User: The target is a bacterial ThiS family protein, with this sequence: MRINLKSNYLLLGSINIDSIDLDVAEITLKELVRIISNRSTTSASLEYLNSDGTKLQPVFEVHVNGRILDLCENGVDTVLRDRDTVDFYLEPPYGG

The starting antibody Fv, numbered sequentially along each chain, is: VH: QVQLKESGPDLVQPSQTLSLTCTVSGFSLTDYPVHWVRQPPGKGLEWVGTLFTDGSTAYNSALKSRLSISRDTSKNQVFLKLSSLETEDTAMYYCTRDVTNLNFILGLDYWGQGTSVTVSS VL: DIQMTQTTSSLSASLGDRVTFSCRASQDVDDELNWYQQKPDGTVKLLIFYAGILPSGVPSRFSGSGSGTDYSLTIANLEQEDFATYFCQQVYETEPTFGSGTKLEIK

A model of the two together, with the target as the first chain:
Amino acid sequence: MRINLKSNYLLLGSINIDSIDLDVAEITLKELVRIISNRSTTSASLEYLNSDGTKLQPVFEVHVNGRILDLCENGVDTVLRDRDTVDFYLEPPYGG
Amino acid sequence: QVQLKESGPDLVQPSQTLSLTCTVSGFSLTDYPVHWVRQPPGKGLEWVGTLFTDGSTAYNSALKSRLSISRDTSKNQVFLKLSSLETEDTAMYYCTRDVTNLNFILGLDYWGQGTSVTVSS
Amino acid sequence: DIQMTQTTSSLSASLGDRVTFSCRASQDVDDELNWYQQKPDGTVKLLIFYAGILPSGVPSRFSGSGSGTDYSLTIANLEQEDFATYFCQQVYETEPTFGSGTKLEIK
């Protein structure tokens, strides 16, 4: 499976990626963002999920195939398919 | 079809250098990391090192001073060299591929059959 | 160094049984935990990565669960090909480490 990735920031902190290949039949958005978050260079601002893993943190906006995640029935449990596009948007960071 | 096959000598002497080759097919070495894992007789698995898609490496810290991993991308080959061999280096040696095309260690999805190496005087 | 502990060295089970394998990490590995099957002939394959994701071609009777330091692999409806040794592995640190393995034997 290949997932196409777009973002307005560096997804891995120090570098950006425009796709990820995983040899799986399906994966959820929750699983994908956890892999990306854990492989980022350790910024707390790159924690995508709230503490119980049920929602995106408010600073992030995510679209799946051009549809904003709030309009997806399953939210972060949305199942991704081969060649799906996931767009990530981060608000400009402000000091602490 | 993704395949990996290890080759090299099955018997070597202490203080010599082990040279193993992993020949891959069904994927490019510039697209997926390749790992070396070994298993001493009757024991568990031990990660040896990783060759990433950009040619960079990561090594087991216990082996790092004696270890070199390299590739020939045009021949689809990954090489393992382990110098100053000891009897404790006796093991089955496997090469294996990562499940992802990213330069991280995520999961080792395709394994070679392994090649048996005995270090004996 | 993160140490992976599989306290049970062997399990016995019958065809059709449900079995669960346990793995404990010396520290939180944040679901970066894999499971491998090694058959008696030495062949190895990945069953589970990231605590619960199945690679393509792995049957759904295999499942992974757990979090933090404690992880499990479950096989439902054991088949003859499932009698093998199972290893967990953490990939949370730059140096991955494996558990010592649990052998599943036919009873």
């Amino acid at each position: 499976m290949r997932i196409n990735l777009k973002s307005n920031y560096l997804l891995l902190g120090s570098i950006n990626i425009d796709s990820i290949d995983l040899d799986v039949a399906e994966i959820t958005l929750k699983e994908l963002v956890r892999i990306i978050s854990n492989r980022s260079t350790t910024s707390a601002s790159l924690e995508y999920l709230n503490s119980d893993g049920t929602k995106l943190q408010p600073v992030f906006e995510v679209h799946v195939n051009g549809r904003i995640l709030d309009l997806c029935e399953n939210g972060v449990d949305t199942v991704l398919r081969d060649r799906d596009t996931v767009d990530f948007y981060l608000e400009p960071p402000y000091g602490g | 079809q993704v395949q990996l096959k290890e080759s090299g000598p099955d018997l070597v002497q202490p203080s010599q250098t082990l040279s193993l080759t992993c020949t891959v097919s069904g994927f490019s070495l510039t697209d997926y990391p390749v790992h070396w894992v070994r298993q001493p007789p009757g024991k568990g698995l031990e990660w040896v090192g990783t060759l990433f898609t950009d040619g960079s490496t990561a090594y087991n810290s216990a082996l790092k001073s004696r270890l070199s991993i390299s590739r020939d991308t045009s021949k689809n080959q990954v090489f393992l060299k382990l110098s100053s061999l000891e009897t404790e280096d006796t093991a089955m040696y496997y090469c294996t591929r990562d499940v992802t095309n990213l330069n991280f260690i995520l999961g080792l999805d395709y394994w070679g059959q392994g090649t048996s190496v005995t270090v004996s005087s | 160094d993160i140490q992976m502990t599989q306290t049970t060295s062997s399990l016995s089970a019958s065809l059709g049984d449900r079995v669960t394998f346990s793995c404990r990490a010396s520290q939180d590995v944040d679901d970066e935990l894999n499971w491998y099957q090694q058959k008696p002939d030495g062949t190895v394959k990945l069953l589970i990565f990231y605590a619960g994701i199945l690679p393509s071609g792995v049957p759904s009777r295999f499942s992974g669960s757990g979090s933090g330091t404690d992880y499990s692999l479950t096989i439902a409806n054991l088949e003859q090909e499932d009698f093998a040794t199972y290893f967990c592995q953490q990939v949370y640190e730059t140096e991955p480490t494996f558990g010592s393995g649990t052998k599943l034997e036919i009873k």

Expert: The structures and binding outcomes here all come from computation, not measurement.

User: The first round pairs heavy L106H with light P55E. L106 in CDR-H3 grazes target L22 and R39, and P55 in CDR-L2 grazes target D23 and V24. What happens?

Expert: The pair ranks far lower, with no reliable placement on the target. Glutamate near target D23 could be repelled, or histidine may suit a leucine site poorly.

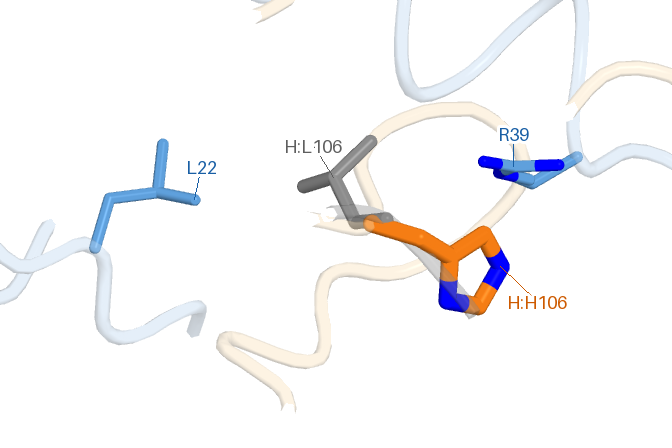
Heavy L106H overlaid on the earlier pose near target L22 and R39, with the old side chain gray, the new orange and target residues blue. These views use one predicted model apiece and draw its polar contacts as dashes; only those that persist from model to model count as bonds in the text.

User: What about light L54A, where the leucine only brushes target V24?

Expert: It is predicted to be tolerated, without a gain. Alanine brushes V24 too, so the larger side chain probably adds little. The start remains the running best.

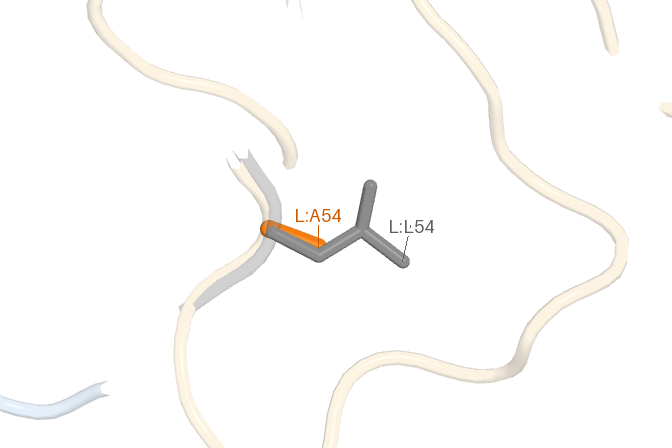
Light L54A, with no target residue near enough to draw.

User: Heavy V99, in CDR-H3, rests against target D23 and shares a backbone hydrogen bond with it. How does V99A fare?

Expert: It ranks lower. Alanine only skims target D21, L22 and D23, and light S56 loses a hydrogen bond to D23. New contacts between heavy Y32 and target D21 apparently cannot compensate.

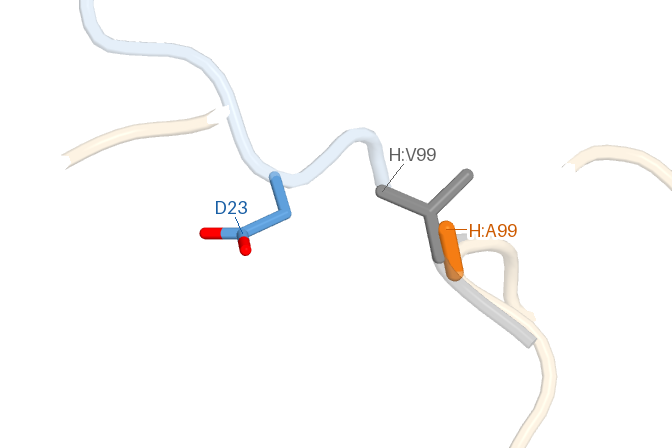
Heavy V99A beside target D23.

User: And heavy V99T, at that same contact with target D23?

Expert: The ranking holds level, so valine stays. Threonine hydrogen-bonds to the D23 backbone, and heavy Y32 again reaches target D21. A branched side chain of valine's size may be what this position needs.

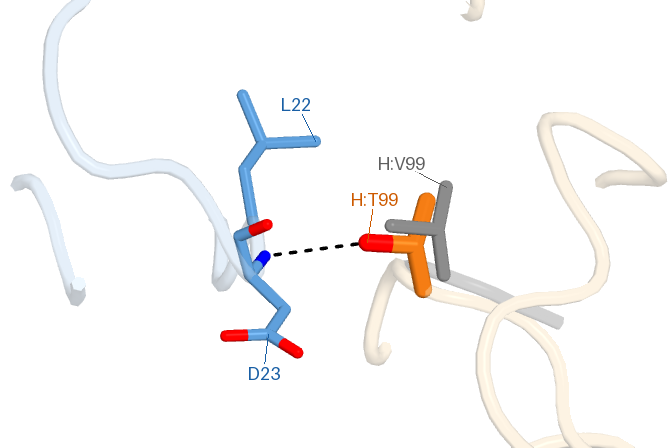
Heavy V99T with target L22 and D23.

User: Next come heavy N101Y and light L54I. N101 lies against target D21 and hydrogen-bonds to its backbone, while L54 brushes target V24.

Expert: Together they are predicted to be severely damaging, and the complex becomes uncertain. Since light position 54 accepts alanine, replacing the small, hydrogen-bonding asparagine is the likelier cause, though it is not isolated.

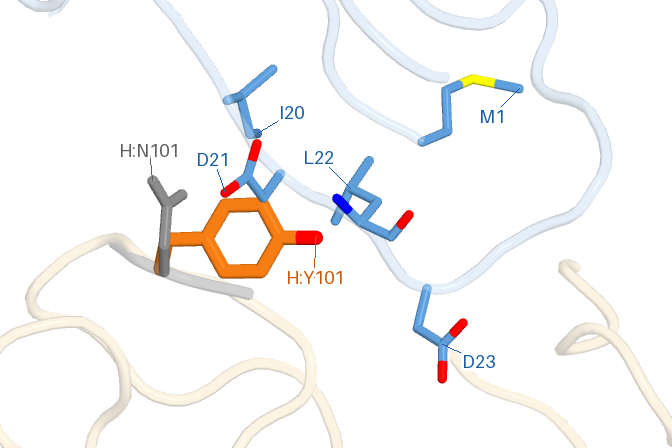
Heavy N101Y overlaid on the earlier pose near target I20, D21, L22 and D23.

User: Heavy T100 and N101 both hydrogen-bond to the backbone of target D21. What do T100M and N101H do?

Expert: They are predicted to diminish binding sharply, leaving no dependable pose. Short polar side chains suit a strand's exposed backbone, and these larger ones may not fit it.

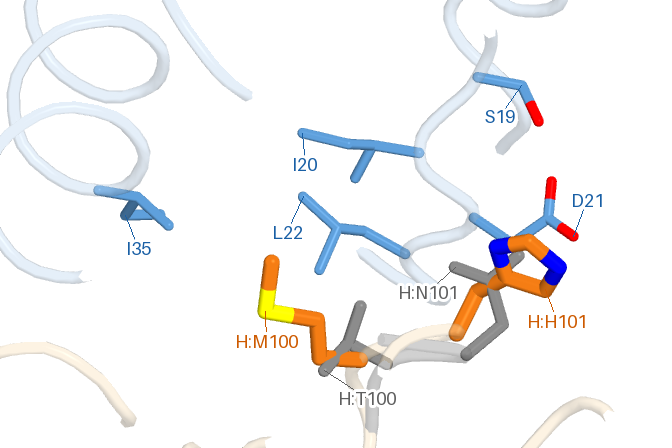
Heavy T100M and N101H with target S19, I20, D21 and L22.

User: Now light E32N and V91T. E32 in CDR-L1 touches and hydrogen-bonds to target N38 and forms a salt bridge with target R39. V91 in CDR-L3 bonds to R39 through its backbone.

Expert: This pair ranks higher and becomes the running best. N32 hydrogen-bonds to both N38 and R39, while T91 is only marginally in contact with R39. Elsewhere, heavy R97 gains a salt bridge to target D23, and light I53 meets target I27. Neutral polar groups may let the interface settle better, but neither edit can take the credit alone.

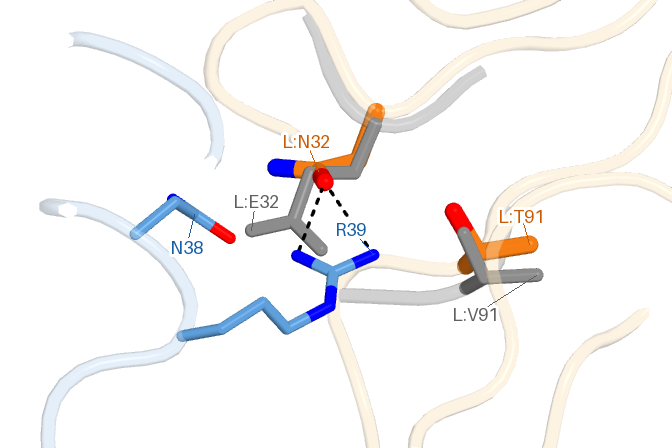
Light E32N and V91T with target N38 and R39.

User: How does heavy V99A do on this background, where valine still holds target D23?

Expert: Again it ranks lower. Alanine makes only faint contact, heavy R97 loses its bridge to D23, and heavy N101 loses a backbone bond to target D21. Valine probably helps position the loop.

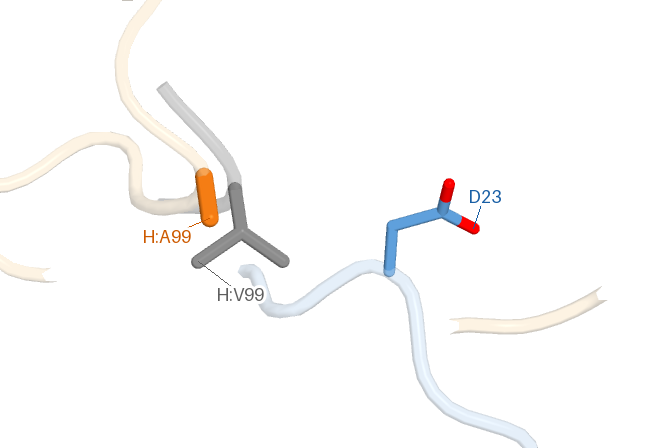
Heavy V99A next to target D23.

User: Light D31 lies against target R34 and forms a salt bridge with it. What about D31Y?

Expert: It is predicted to diminish binding. Tyrosine still touches R34, but the bridge is gone, as is the one from light D30. This helix arginine seems to favor acidic partners.

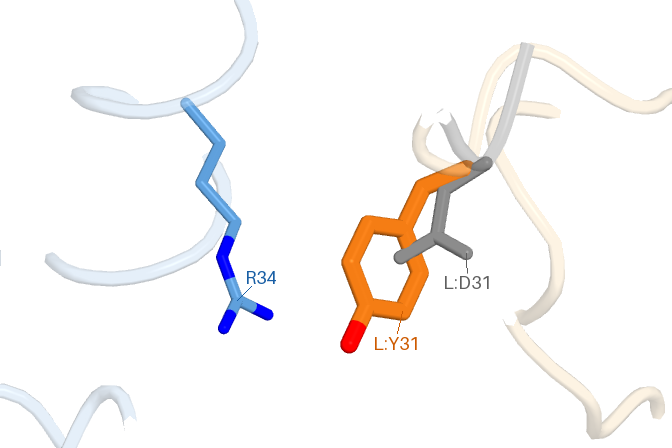
Light D31Y beside target R34.

User: The next round combines heavy N101K and L102Y. N101 bonds to the target D21 backbone, and L102 nestles against target I17 and I20.

Expert: The design ranks far lower and has no trustworthy pose. Lysine may not reproduce asparagine's bonding, and tyrosine may crowd the hydrophobic patch. Either could be responsible.

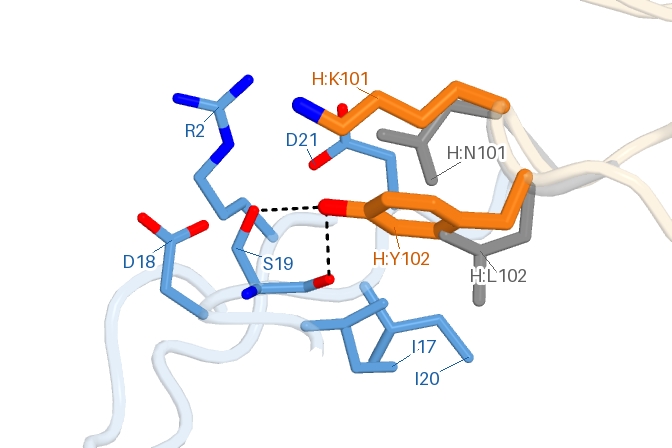
Heavy N101K and L102Y with target I17, S19, I20 and D21.

User: What of heavy F104Y with light Y50K? F104 leans on target R39, and Y50 on target R34 and I35.

Expert: The combination is predicted to be very damaging, with the binding arrangement unresolved. Lysine would remove aromatic packing and put positive charge beside R34, a plausible cause, though the added hydroxyl at heavy 104 could contribute.

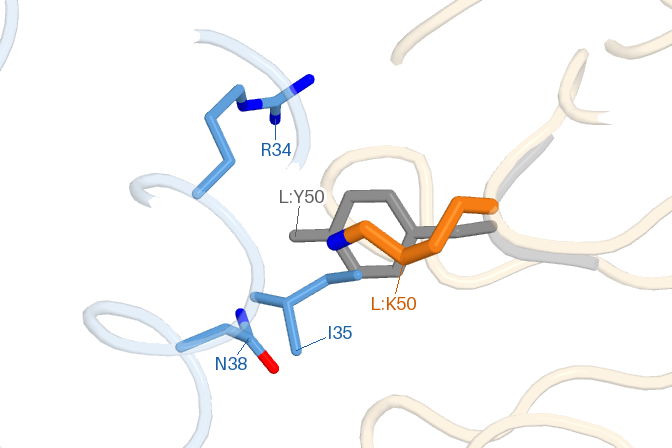
Light Y50K overlaid on the earlier pose near target R34, I35 and N38.

User: Heavy L106 now contacts target I35, and light I53 contacts target I27 and E31. How do L106Q and I53R fare?

Expert: They rank far lower, and no convincing complex emerges. Both put polar groups against target isoleucines, which may cost more than arginine could gain near E31.

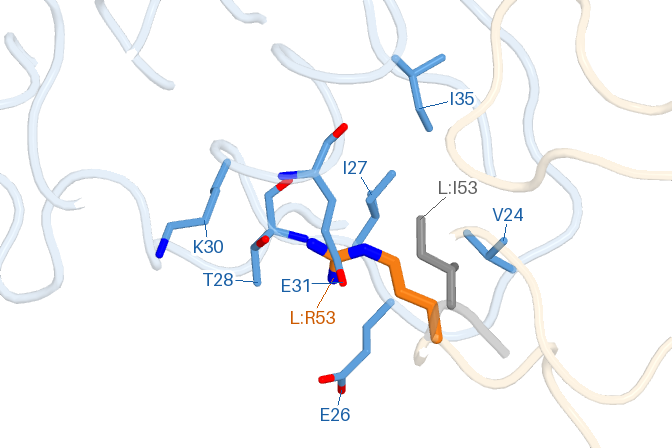
Light I53R overlaid on the earlier pose near target I27, E31 and I35.

User: And heavy T100Y with N101D, replacing two residues bonded to the target D21 backbone?

Expert: Predicted binding falls steeply, and the pose is uncertain. Tyrosine may be too bulky, while aspartate loses asparagine's donor group and brings negative charge toward D21. Their effects cannot be separated.

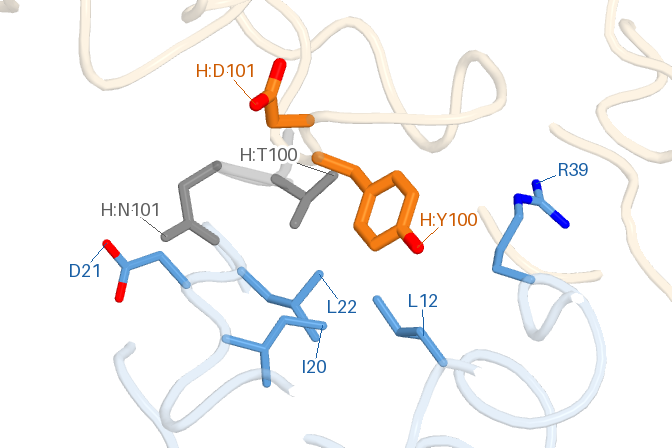
Heavy T100Y and N101D overlaid on the earlier pose near target I20, D21 and L22.

User: Heavy D109, in CDR-H3, sits close to the likewise negative target D23. What does D109S do?

Expert: It is predicted to boost binding and joins the running best. Serine hydrogen-bonds to D23, although light S56 gives up some contact there. Exchanging repulsion for a hydrogen bond likely explains the gain.

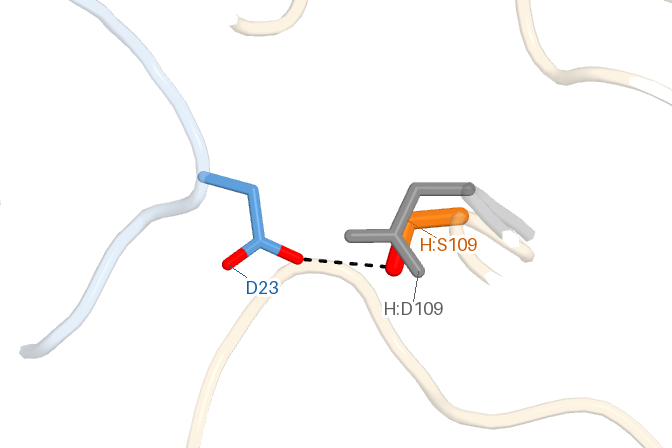
Heavy D109S beside target D23.

User: Heavy Y32, in CDR-H1, is at the edge of contact with target D21. What about Y32R?

Expert: It ranks about the same and is not kept. Arginine bridges to target D23, and heavy N101 reaches target I20, but light D30 loses its bridge to target R34. These changes may cancel.

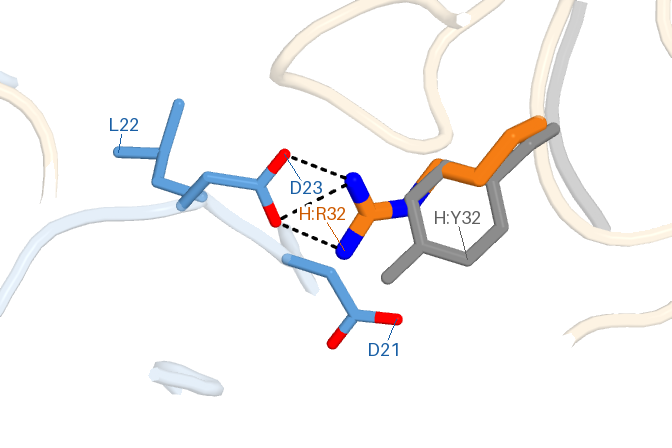
Heavy Y32R with target D21, L22 and D23.

User: What if heavy Y32R comes with heavy F104S? Y32 skims target D21, and F104 rests on target R39.

Expert: The pair is predicted to be advantageous and becomes the running best. R32 bridges to target D23, and S104 still touches R39. Heavy N101 gains contact with target I20 and a bond to the target S19 backbone, while heavy L102 trades target I17 for L12. Since Y32R alone changes little, F104S appears to make the difference, at least alongside arginine. The smaller residue may let the loop settle against the strand.

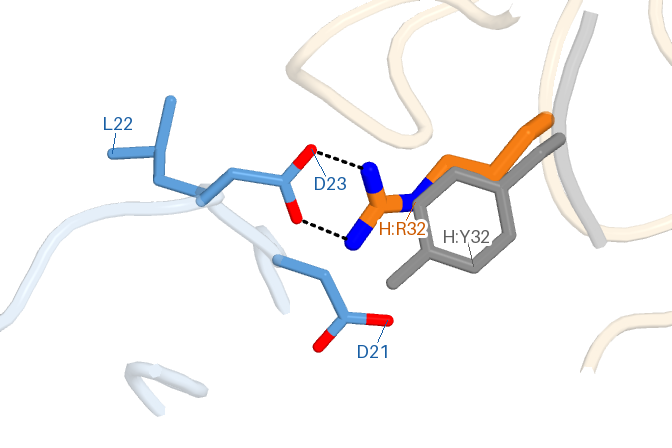
Heavy Y32R near target D21, L22 and D23.

User: Which design is best overall?

Expert: The one carrying heavy Y32R, F104S and D109S with light E32N and V91T. It ranks far higher than the start, with a confidently predicted interface: VH: QVQLKESGPDLVQPSQTLSLTCTVSGFSLTDRPVHWVRQPPGKGLEWVGTLFTDGSTAYNSALKSRLSISRDTSKNQVFLKLSSLETEDTAMYYCTRDVTNLNSILGLSYWGQGTSVTVSS VL: DIQMTQTTSSLSASLGDRVTFSCRASQDVDDNLNWYQQKPDGTVKLLIFYAGILPSGVPSRFSGSGSGTDYSLTIANLEQEDFATYFCQQTYETEPTFGSGTKLEIK

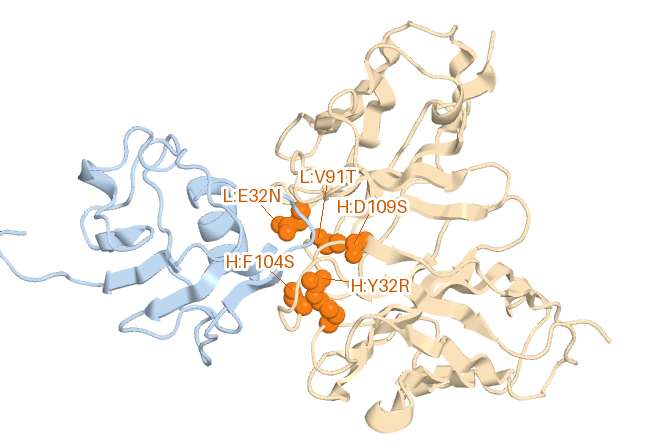
The final complex, with the target pale blue, the binder pale orange and side chains that differ from the start as orange spheres.

User: What does this target want from a binder?

Expert: Around target D23, the predictions favor hydrogen-bond donors and positive charge, supplied by heavy S109, R97 and R32, though an extra salt bridge alone need not help. Heavy 99 does best with valine or threonine. Along the target's S19 to D21 strand, they favor keeping short, polar heavy T100 and N101, with hydrophobic L102 against target L12 and I20.

On the helix, target R34 favors acidic light D30 and D31. Light Y50 and heavy L106 cover target I35, with light I53 against target E31 nearby. Target N38 and R39 are well served by the neutral polar set of light N32, light T91 and heavy S104.

The predictions argue against negative charge beside target D23, alanine at heavy 99 and losing the acid at light 31. They also disfavor bulky or charged replacements at heavy 100 to 102 and more polar ones at the helix's hydrophobic contacts, though that evidence comes only from paired edits.